Scientist: The target is an AA1-like domain-containing protein from Fusarium.

Target sequence: MQFFTLLCLATSALALPQTLTKRETCMDKGSKVTEWTVKDFKYEAVYTQNTPTKQTNSATVTFTLQNRGVGYEGKCSAKSTDAKKDFFTGNTDYNCDVPFEGDSASFKYNRKSGVIAIFQHWSCVKEGGWYEAKGNTTFAPKCTEKTWKNAHYKAGGDKAYSNRRVTCQQKQLKVPVLEMQAVL

Starting minibinder: MSKAELVVRVLRNMLDGYPDWEFTLTARNPDGLERQYDVTRDTVHKFAKIDGSRYRIRFVPPEDAQ

Here is the predicted structure of the unmutated complex.
């Protein structure tokens, strides 16, 4: 006596739309980049009157840089300590921290004009290509100011004579790409 | 997909985002000779047949949009 095993075949299919087989590659994502998103922009200037006759001034900028062409966020920061009170004149490139050695991002910021300029280079290693993009925009973040004065100031003490802090923030800003290069 | 077909796909996506901007394609063949082309929505399909080893795309706003 011989026994045959019945093979059960289930047919399930429909030809699926091409969208289910389509995969967006690094070069595809980059080709659709038209803008960056700047998140949590913060400018902060601190004017410290150390003594009645001595002042120390500094300012910082921090923000997160988003680009749909990459799978990471850039962490951008800068400090300006110009004693002439002209923080962020728009002439200095500041680096953003990005996780890949072959990638880079940087920015310029002009505090007076409100112009922010972005540069980013990103590689699509599997496809052997890369992008470079530049763009800028003008914006006006919302500012608050706090002042403090030491009514009990003593020369040689551990507290400053006075302090003024200006904080300017914007939750989100779109920066258009105004120039792009791609190499394949 | 060929490299030329990928280049055309990239160009179409860029043209969709920047319909009035000026696009330039530079293609380098295996012998090292380079050719530069102006690219428009009407001409982009023609570049799928170029035998290039390296491609450079640049685009900028139109000259009138200072």
């Amino acid at each position: 006596m011989q026994f045959f095993t019945l093979l059960c075949l289930a047919t399930s299919a429909l030809a699926l739309p091409q969208t289910l087989t389509k995969r967006e590659t690094c070069m595809d994502k980059g080709s659709k980049v038209t803008e960056w998103t700047v998140k949590d922009f913060k400018y902060e200037a601190v004017y410290t009157q150390n003594t009645p006759t001595k002042q120390t001034n500094s300012a910082t900028v921090t923000f997160t840089l988003q680009n749909r062409g990459v799978g990471y966020e850039g962490k951008c920061s800068a400090k300006s300590t110009d004693a002439k009170k002209d923080f962020f004149t728009g002439n200095t490139d500041y680096n953003c921290d990005v996780p890949f050695e072959g990638d880079s991002a940087s920015f310029k910021y002009n505090r007076k004009s409100g112009v922010i300029a972005i540069f980013q280079h990103w590689s699509c290693v599997k496809e052997g290509g890369w992008y470079e993009a530049k763009g800028n925009t003008t914006f006006a973040p919302k500012c608050t100011e706090k002042t403090w004065k030491n009514a009990h100031y003593k020369a040689g003490g551990d507290k400053a004579y006075s302090n003024r802090r200006v904080t300017c923030q914007q939750k989100q800003l779109k920066v258009p790409v105004l120039e792009m290069q791609a190499v394949l | 997909m060929s490299k030329a077909e990928l280049v055309v796909r990239v160009l179409r996506n860029m043209l969709d985002g920047y319909p009035d901007w000026e696009f330039t394609l530079t293609a380098r063949n295996p012998d090292g000779l380079e050719r530069q082309y102006d690219v428009t929505r009407d001409t982009v399909h023609k570049f799928a047949k170029i035998d290039g080893s390296r491609y450079r795309i640049r685009f900028v706003p139109p000259e009138d949009a200072q």

Colleague: All structures and binding effects here are computed, with nothing measured at the bench.

Scientist: The first mutant changes the binder's arginine 9 to serine, tyrosine 55 to valine and isoleucine 57 to valine. What happens?

Colleague: Predicted affinity is much lower. Arg9, on the binder's first helix, trades a salt bridge with target Asp28 for a hydrogen bond. Positions 55 and 57, on its third strand, keep their backbone hydrogen bonds to target Leu184 and Ala182. All three side chains shrink, but their effects can't be separated.

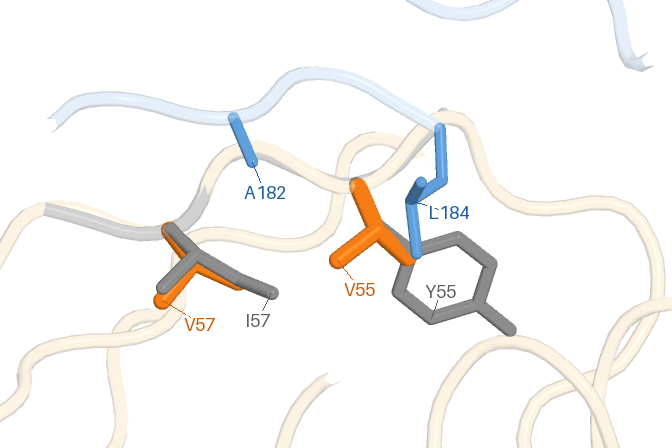
Tyrosine 55 to valine and isoleucine 57 to valine near target Ala182 and Leu184, with old side chains gray, new ones orange and target residues blue. Each close-up shows one of several predicted models, with close polar atoms joined by dashes; the text counts only contacts that most of the models share.

Scientist: What about arginine 9 to glutamate, methionine 14 to threonine and tyrosine 55 to phenylalanine?

Colleague: That combination is predicted to be deleterious. Glu9 puts a negative charge beside the target's negative Asp28. Further along the helix, Met14 reaches target Ser31, Tyr131 and Met180, whereas threonine reaches only Ser31. Phe55 keeps the backbone bond. Repulsion and lost packing are both plausible causes.

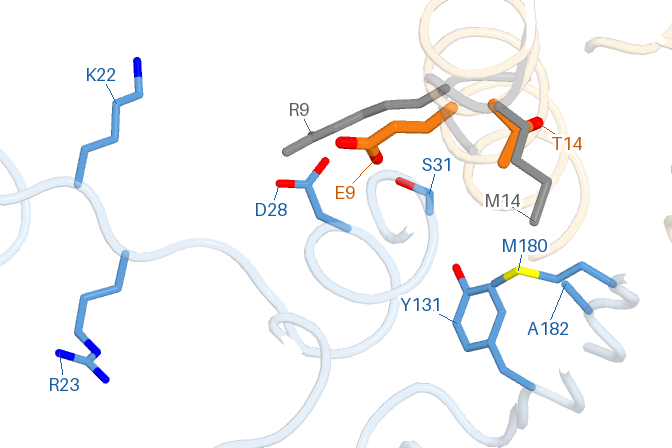
Methionine 14 to threonine and arginine 9 to glutamate, with target residues including Asp28, Ser31, Tyr131 and Met180.

Scientist: And arginine 9 to asparagine, phenylalanine 59 to leucine and proline 61 to valine?

Colleague: Predicted affinity is far lower, and the mutant has no reliable bound arrangement from which to read new contacts. Originally, Arg9 pairs with target Asp28, Phe59 meets target Met180 through both packing and a backbone bond, and Pro61, in the following loop, grazes target Leu178. Any of the substitutions could be responsible.

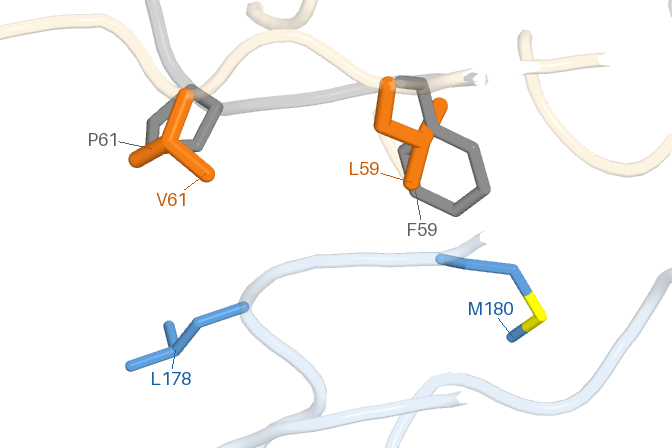
Phenylalanine 59 to leucine and proline 61 to valine, overlaid on the earlier design's pose beside target Leu178 and Met180.

Scientist: How does methionine 14 to isoleucine do alone?

Colleague: It is predicted to be strongly deleterious. Like threonine, isoleucine keeps target Ser31 but loses Tyr131 and Met180. Both replacements are shorter and branch near the backbone, so this spot probably needs methionine's flexible reach as well as its hydrophobicity.

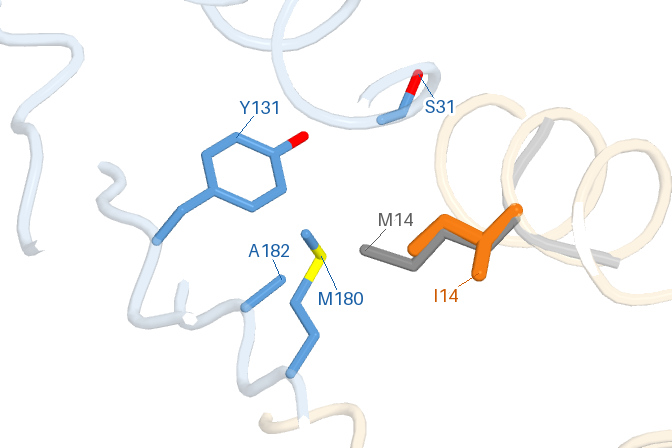
Methionine 14 to isoleucine, with target Ser31, Tyr131, Met180 and Ala182.

Scientist: What does isoleucine 57 to leucine do?

Colleague: Predicted affinity is lower. Leucine retains the backbone bond to target Ala182 and even adds packing there, so the contacts don't explain the loss. Isoleucine's branching generally suits strands, although valine shares that feature and appears here only in an unfavorable combination.

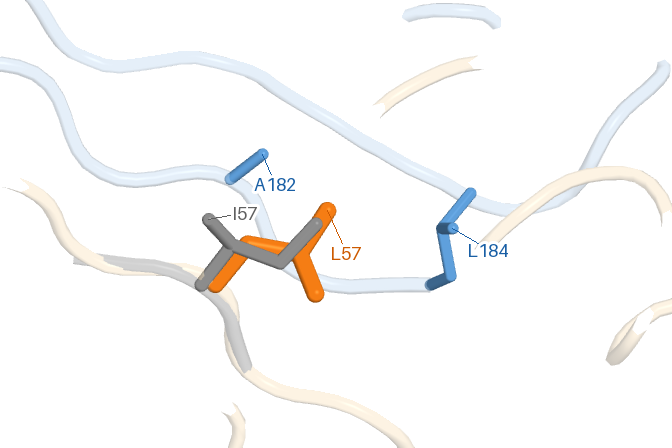
Isoleucine 57 to leucine, with target Ala182 and Leu184.

Scientist: Suppose we change valine 7 to tryptophan, in the helix.

Colleague: The result is a much lower predicted affinity. Val7 rests against target Leu184, and tryptophan touches Ala182 as well. However, binder Arg54 loses its packing with Leu184, and binder Arg58 with target Gln181. The large ring may crowd the place where the binder's strand meets the target.

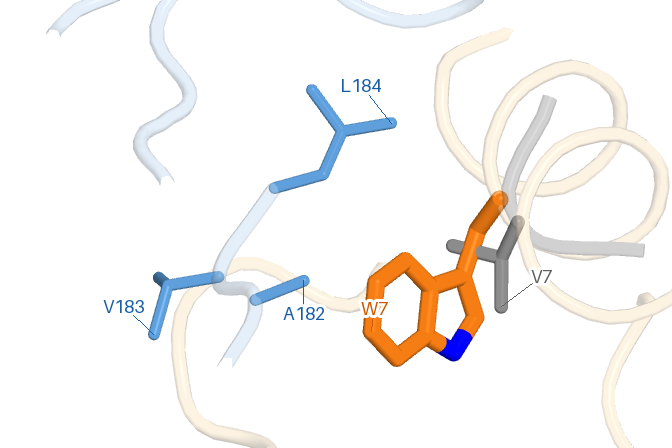
Valine 7 to tryptophan, with target Ala182, Val183 and Leu184.

Scientist: How about serine 53 to aspartate?

Colleague: That is predicted to be neutral, so the starting design remains the running best. On the binder's third strand, either residue only brushes target Leu184. Binder Ile57 gains some packing with target Ala182, but the new charge seems too peripheral to matter.

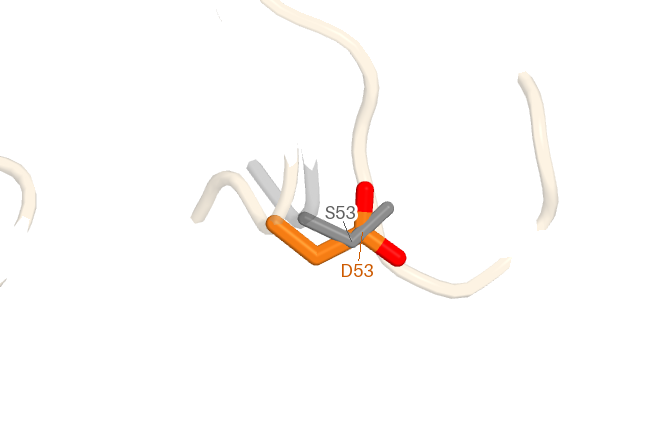
Serine 53 to aspartate, with no target residue near enough to be drawn.

Scientist: What comes of valine 10 to lysine?

Colleague: Predicted affinity is sharply lower. Val10 sits against Met27 and Ser31 on a target helix, while lysine leaves both for Leu184. Binder Arg9 also loses its salt bridge, and binder Asn13 its packing with Ser31, despite new contacts elsewhere. A long, charged side chain probably fits poorly between these helices.

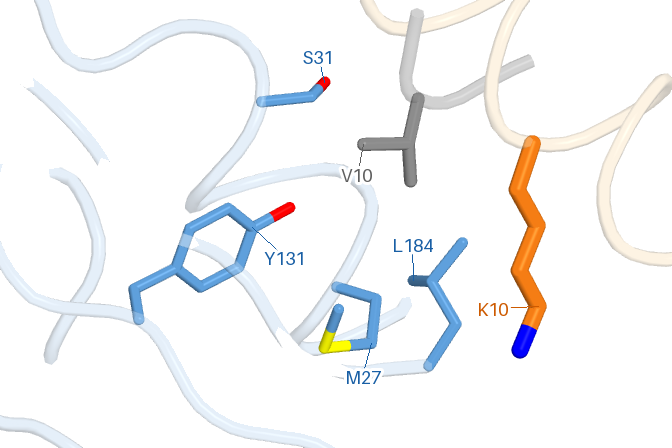
Valine 10 to lysine, with target Met27, Ser31, Tyr131 and Leu184.

Scientist: What if tyrosine 55 to phenylalanine comes with valine 60 to isoleucine and aspartate 64 to leucine?

Colleague: Together they are predicted to be beneficial, and this mutant becomes the running best. Phe55 keeps the backbone bond to target Leu184. In the loop after the strand, Val60 lies against target Glu179, whereas Ile60 just skims Leu178. Neither residue at 64 makes a lasting target contact. All three become more hydrophobic, but the contacts don't account for the gain, and none can be credited alone.

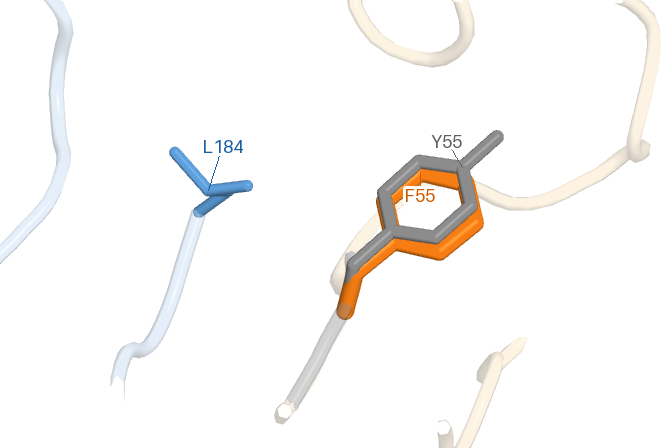
Tyrosine 55 to phenylalanine, with target Leu184.

Scientist: On that background, what does arginine 54 to glutamate do?

Colleague: Predicted affinity is essentially unchanged, and Arg54 stays. This strand residue hydrogen bonds to the backbone of target Gly128 and Leu184, and lies along Val183 and Leu184. Glutamate keeps only the Val183 contact, which suggests that the positive charge and those bonds are dispensable.

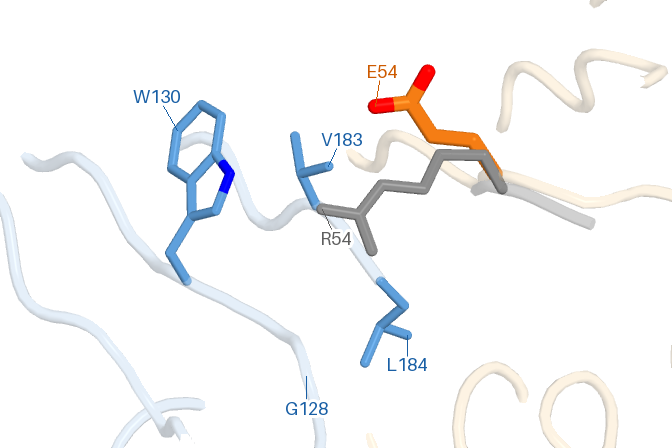
Arginine 54 to glutamate, with target Gly128, Trp130, Val183 and Leu184.

Scientist: And arginine 9 to tyrosine?

Colleague: This substitution is predicted to be neutral and isn't carried forward. Arginine forms its salt bridge with target Asp28 but also sits near the positive target Lys22. Tyrosine hydrogen bonds to Asp28 and leans against it, while binder Val10 loses target Met27. The salt bridge thus looks replaceable, perhaps because tyrosine still engages Asp28 and avoids the repulsion.

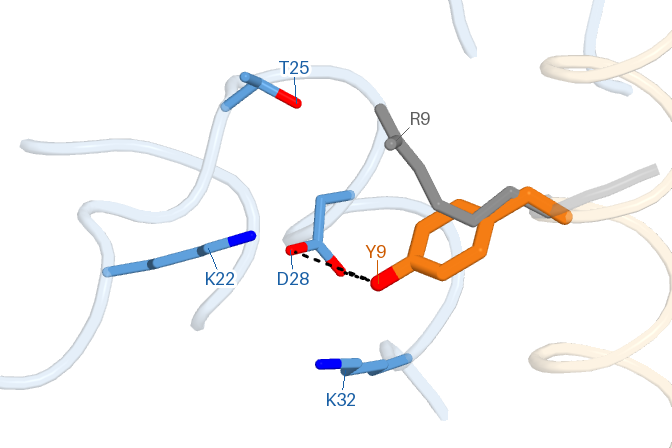
Arginine 9 to tyrosine, with target Lys22, Thr25, Asp28 and Lys32.

Scientist: How does arginine 54 to alanine compare with the running best?

Colleague: Its predicted affinity is lower. Alanine loses the hydrogen bonds and the contact with target Val183, and hardly reaches Leu184. Glutamate also lacks those bonds but keeps Val183 and is tolerated, so what likely matters is enough length to cover that valine.

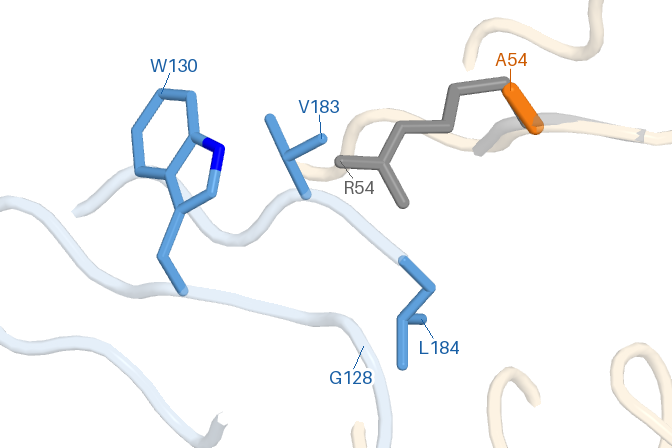
Arginine 54 to alanine, with target Gly128, Trp130, Val183 and Leu184.

Scientist: What about tryptophan 21 to phenylalanine?

Colleague: Predicted affinity is higher, so Phe21 joins the running best. In this binder loop, tryptophan presses against target Leu178, while phenylalanine makes only glancing contact. The contacts don't explain the benefit, though a smaller ring might let the loop settle more comfortably.

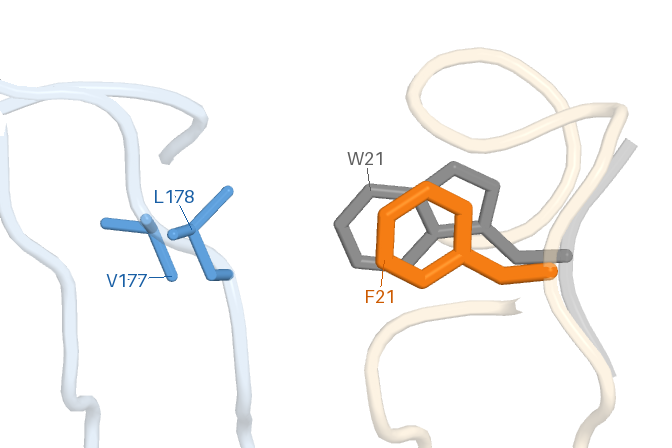
Tryptophan 21 to phenylalanine, with target Val177 and Leu178.

Scientist: Back in the helix, what happens with leucine 6 to arginine?

Colleague: It is predicted to make little difference, and Leu6 stays. Leucine touches target Met27 and Leu184, while arginine just brushes Leu184. Binder Val10 loses Met27 and binder Met14 loses target Tyr131, but binder Phe59 gains target Leu178. These shifts may offset one another.

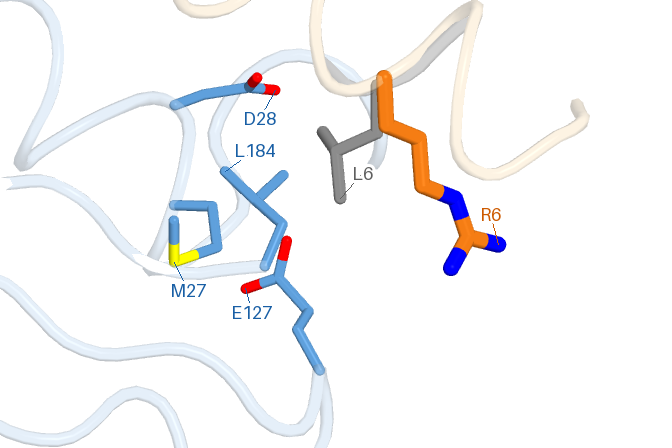
Leucine 6 to arginine, with target Met27, Asp28, Glu127 and Leu184.

Scientist: And proline 61 to aspartate?

Colleague: Predicted affinity is about the same, so Pro61 is retained. In the running best, proline lies against target Leu178 and Glu179. Aspartate keeps Leu178 and adds a backbone hydrogen bond to it, consistent with having the amide hydrogen that proline lacks. Other contacts appear nearby, but binder positions 59 and 61 both lose Glu179, which may cancel the gains.

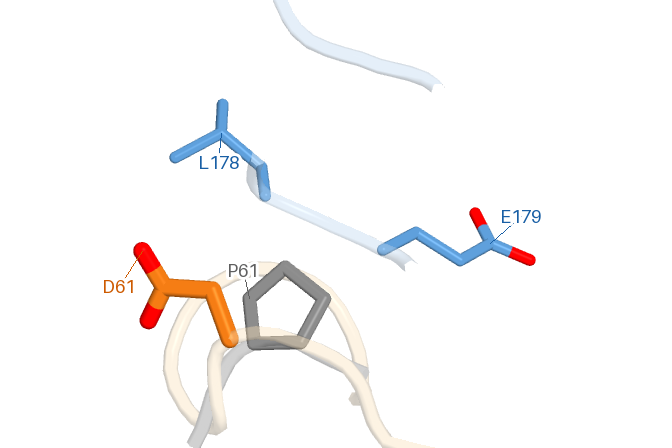
Proline 61 to aspartate, with target Leu178 and Glu179.

Scientist: Which design comes out best overall?

Colleague: The one carrying tryptophan 21 to phenylalanine, tyrosine 55 to phenylalanine, valine 60 to isoleucine and aspartate 64 to leucine. Its predicted affinity is much higher than the starting design's, and its interface is modelled with confidence.

Final sequence: MSKAELVVRVLRNMLDGYPDFEFTLTARNPDGLERQYDVTRDTVHKFAKIDGSRFRIRFIPPELAQ

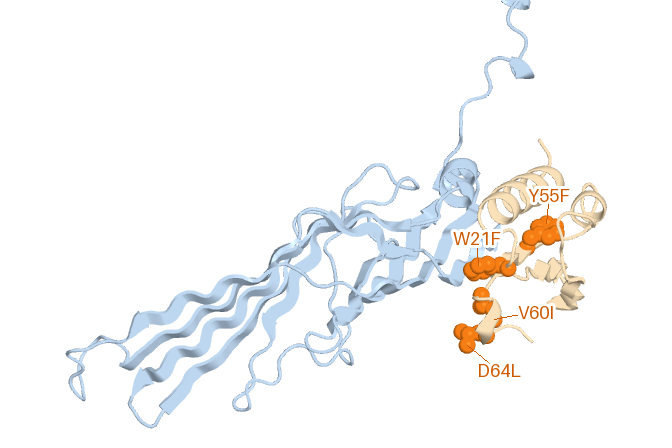
The final complex, with the target pale blue, the binder pale orange and side chains that differ from the start as orange spheres.

Scientist: What does this target want from a binder?

Colleague: The predictions favor a strand that pairs with the target's terminal strand, through backbone bonds from binder positions 55, 57 and 59 to target Leu184, Ala182 and Met180. Isoleucine is preferred to leucine at 57, and position 54 seems to need a side chain long enough to reach target Val183, with either charge acceptable.

Alongside it, they favor a helix with compact hydrophobic residues at 7 and 10, and methionine at 14 reaching target Tyr131 and Met180. Arginine or tyrosine at 9 can engage target Asp28. In the loops, phenylalanine is preferred to tryptophan at 21, while Ile60 and Leu64 are supported only as a group with Phe55.

Binder positions 6, 53 and 61 tolerate the charged residues tried. The predictions argue against a bulky ring at 7, lysine at 10, a shorter branched residue at 14 and alanine at 54.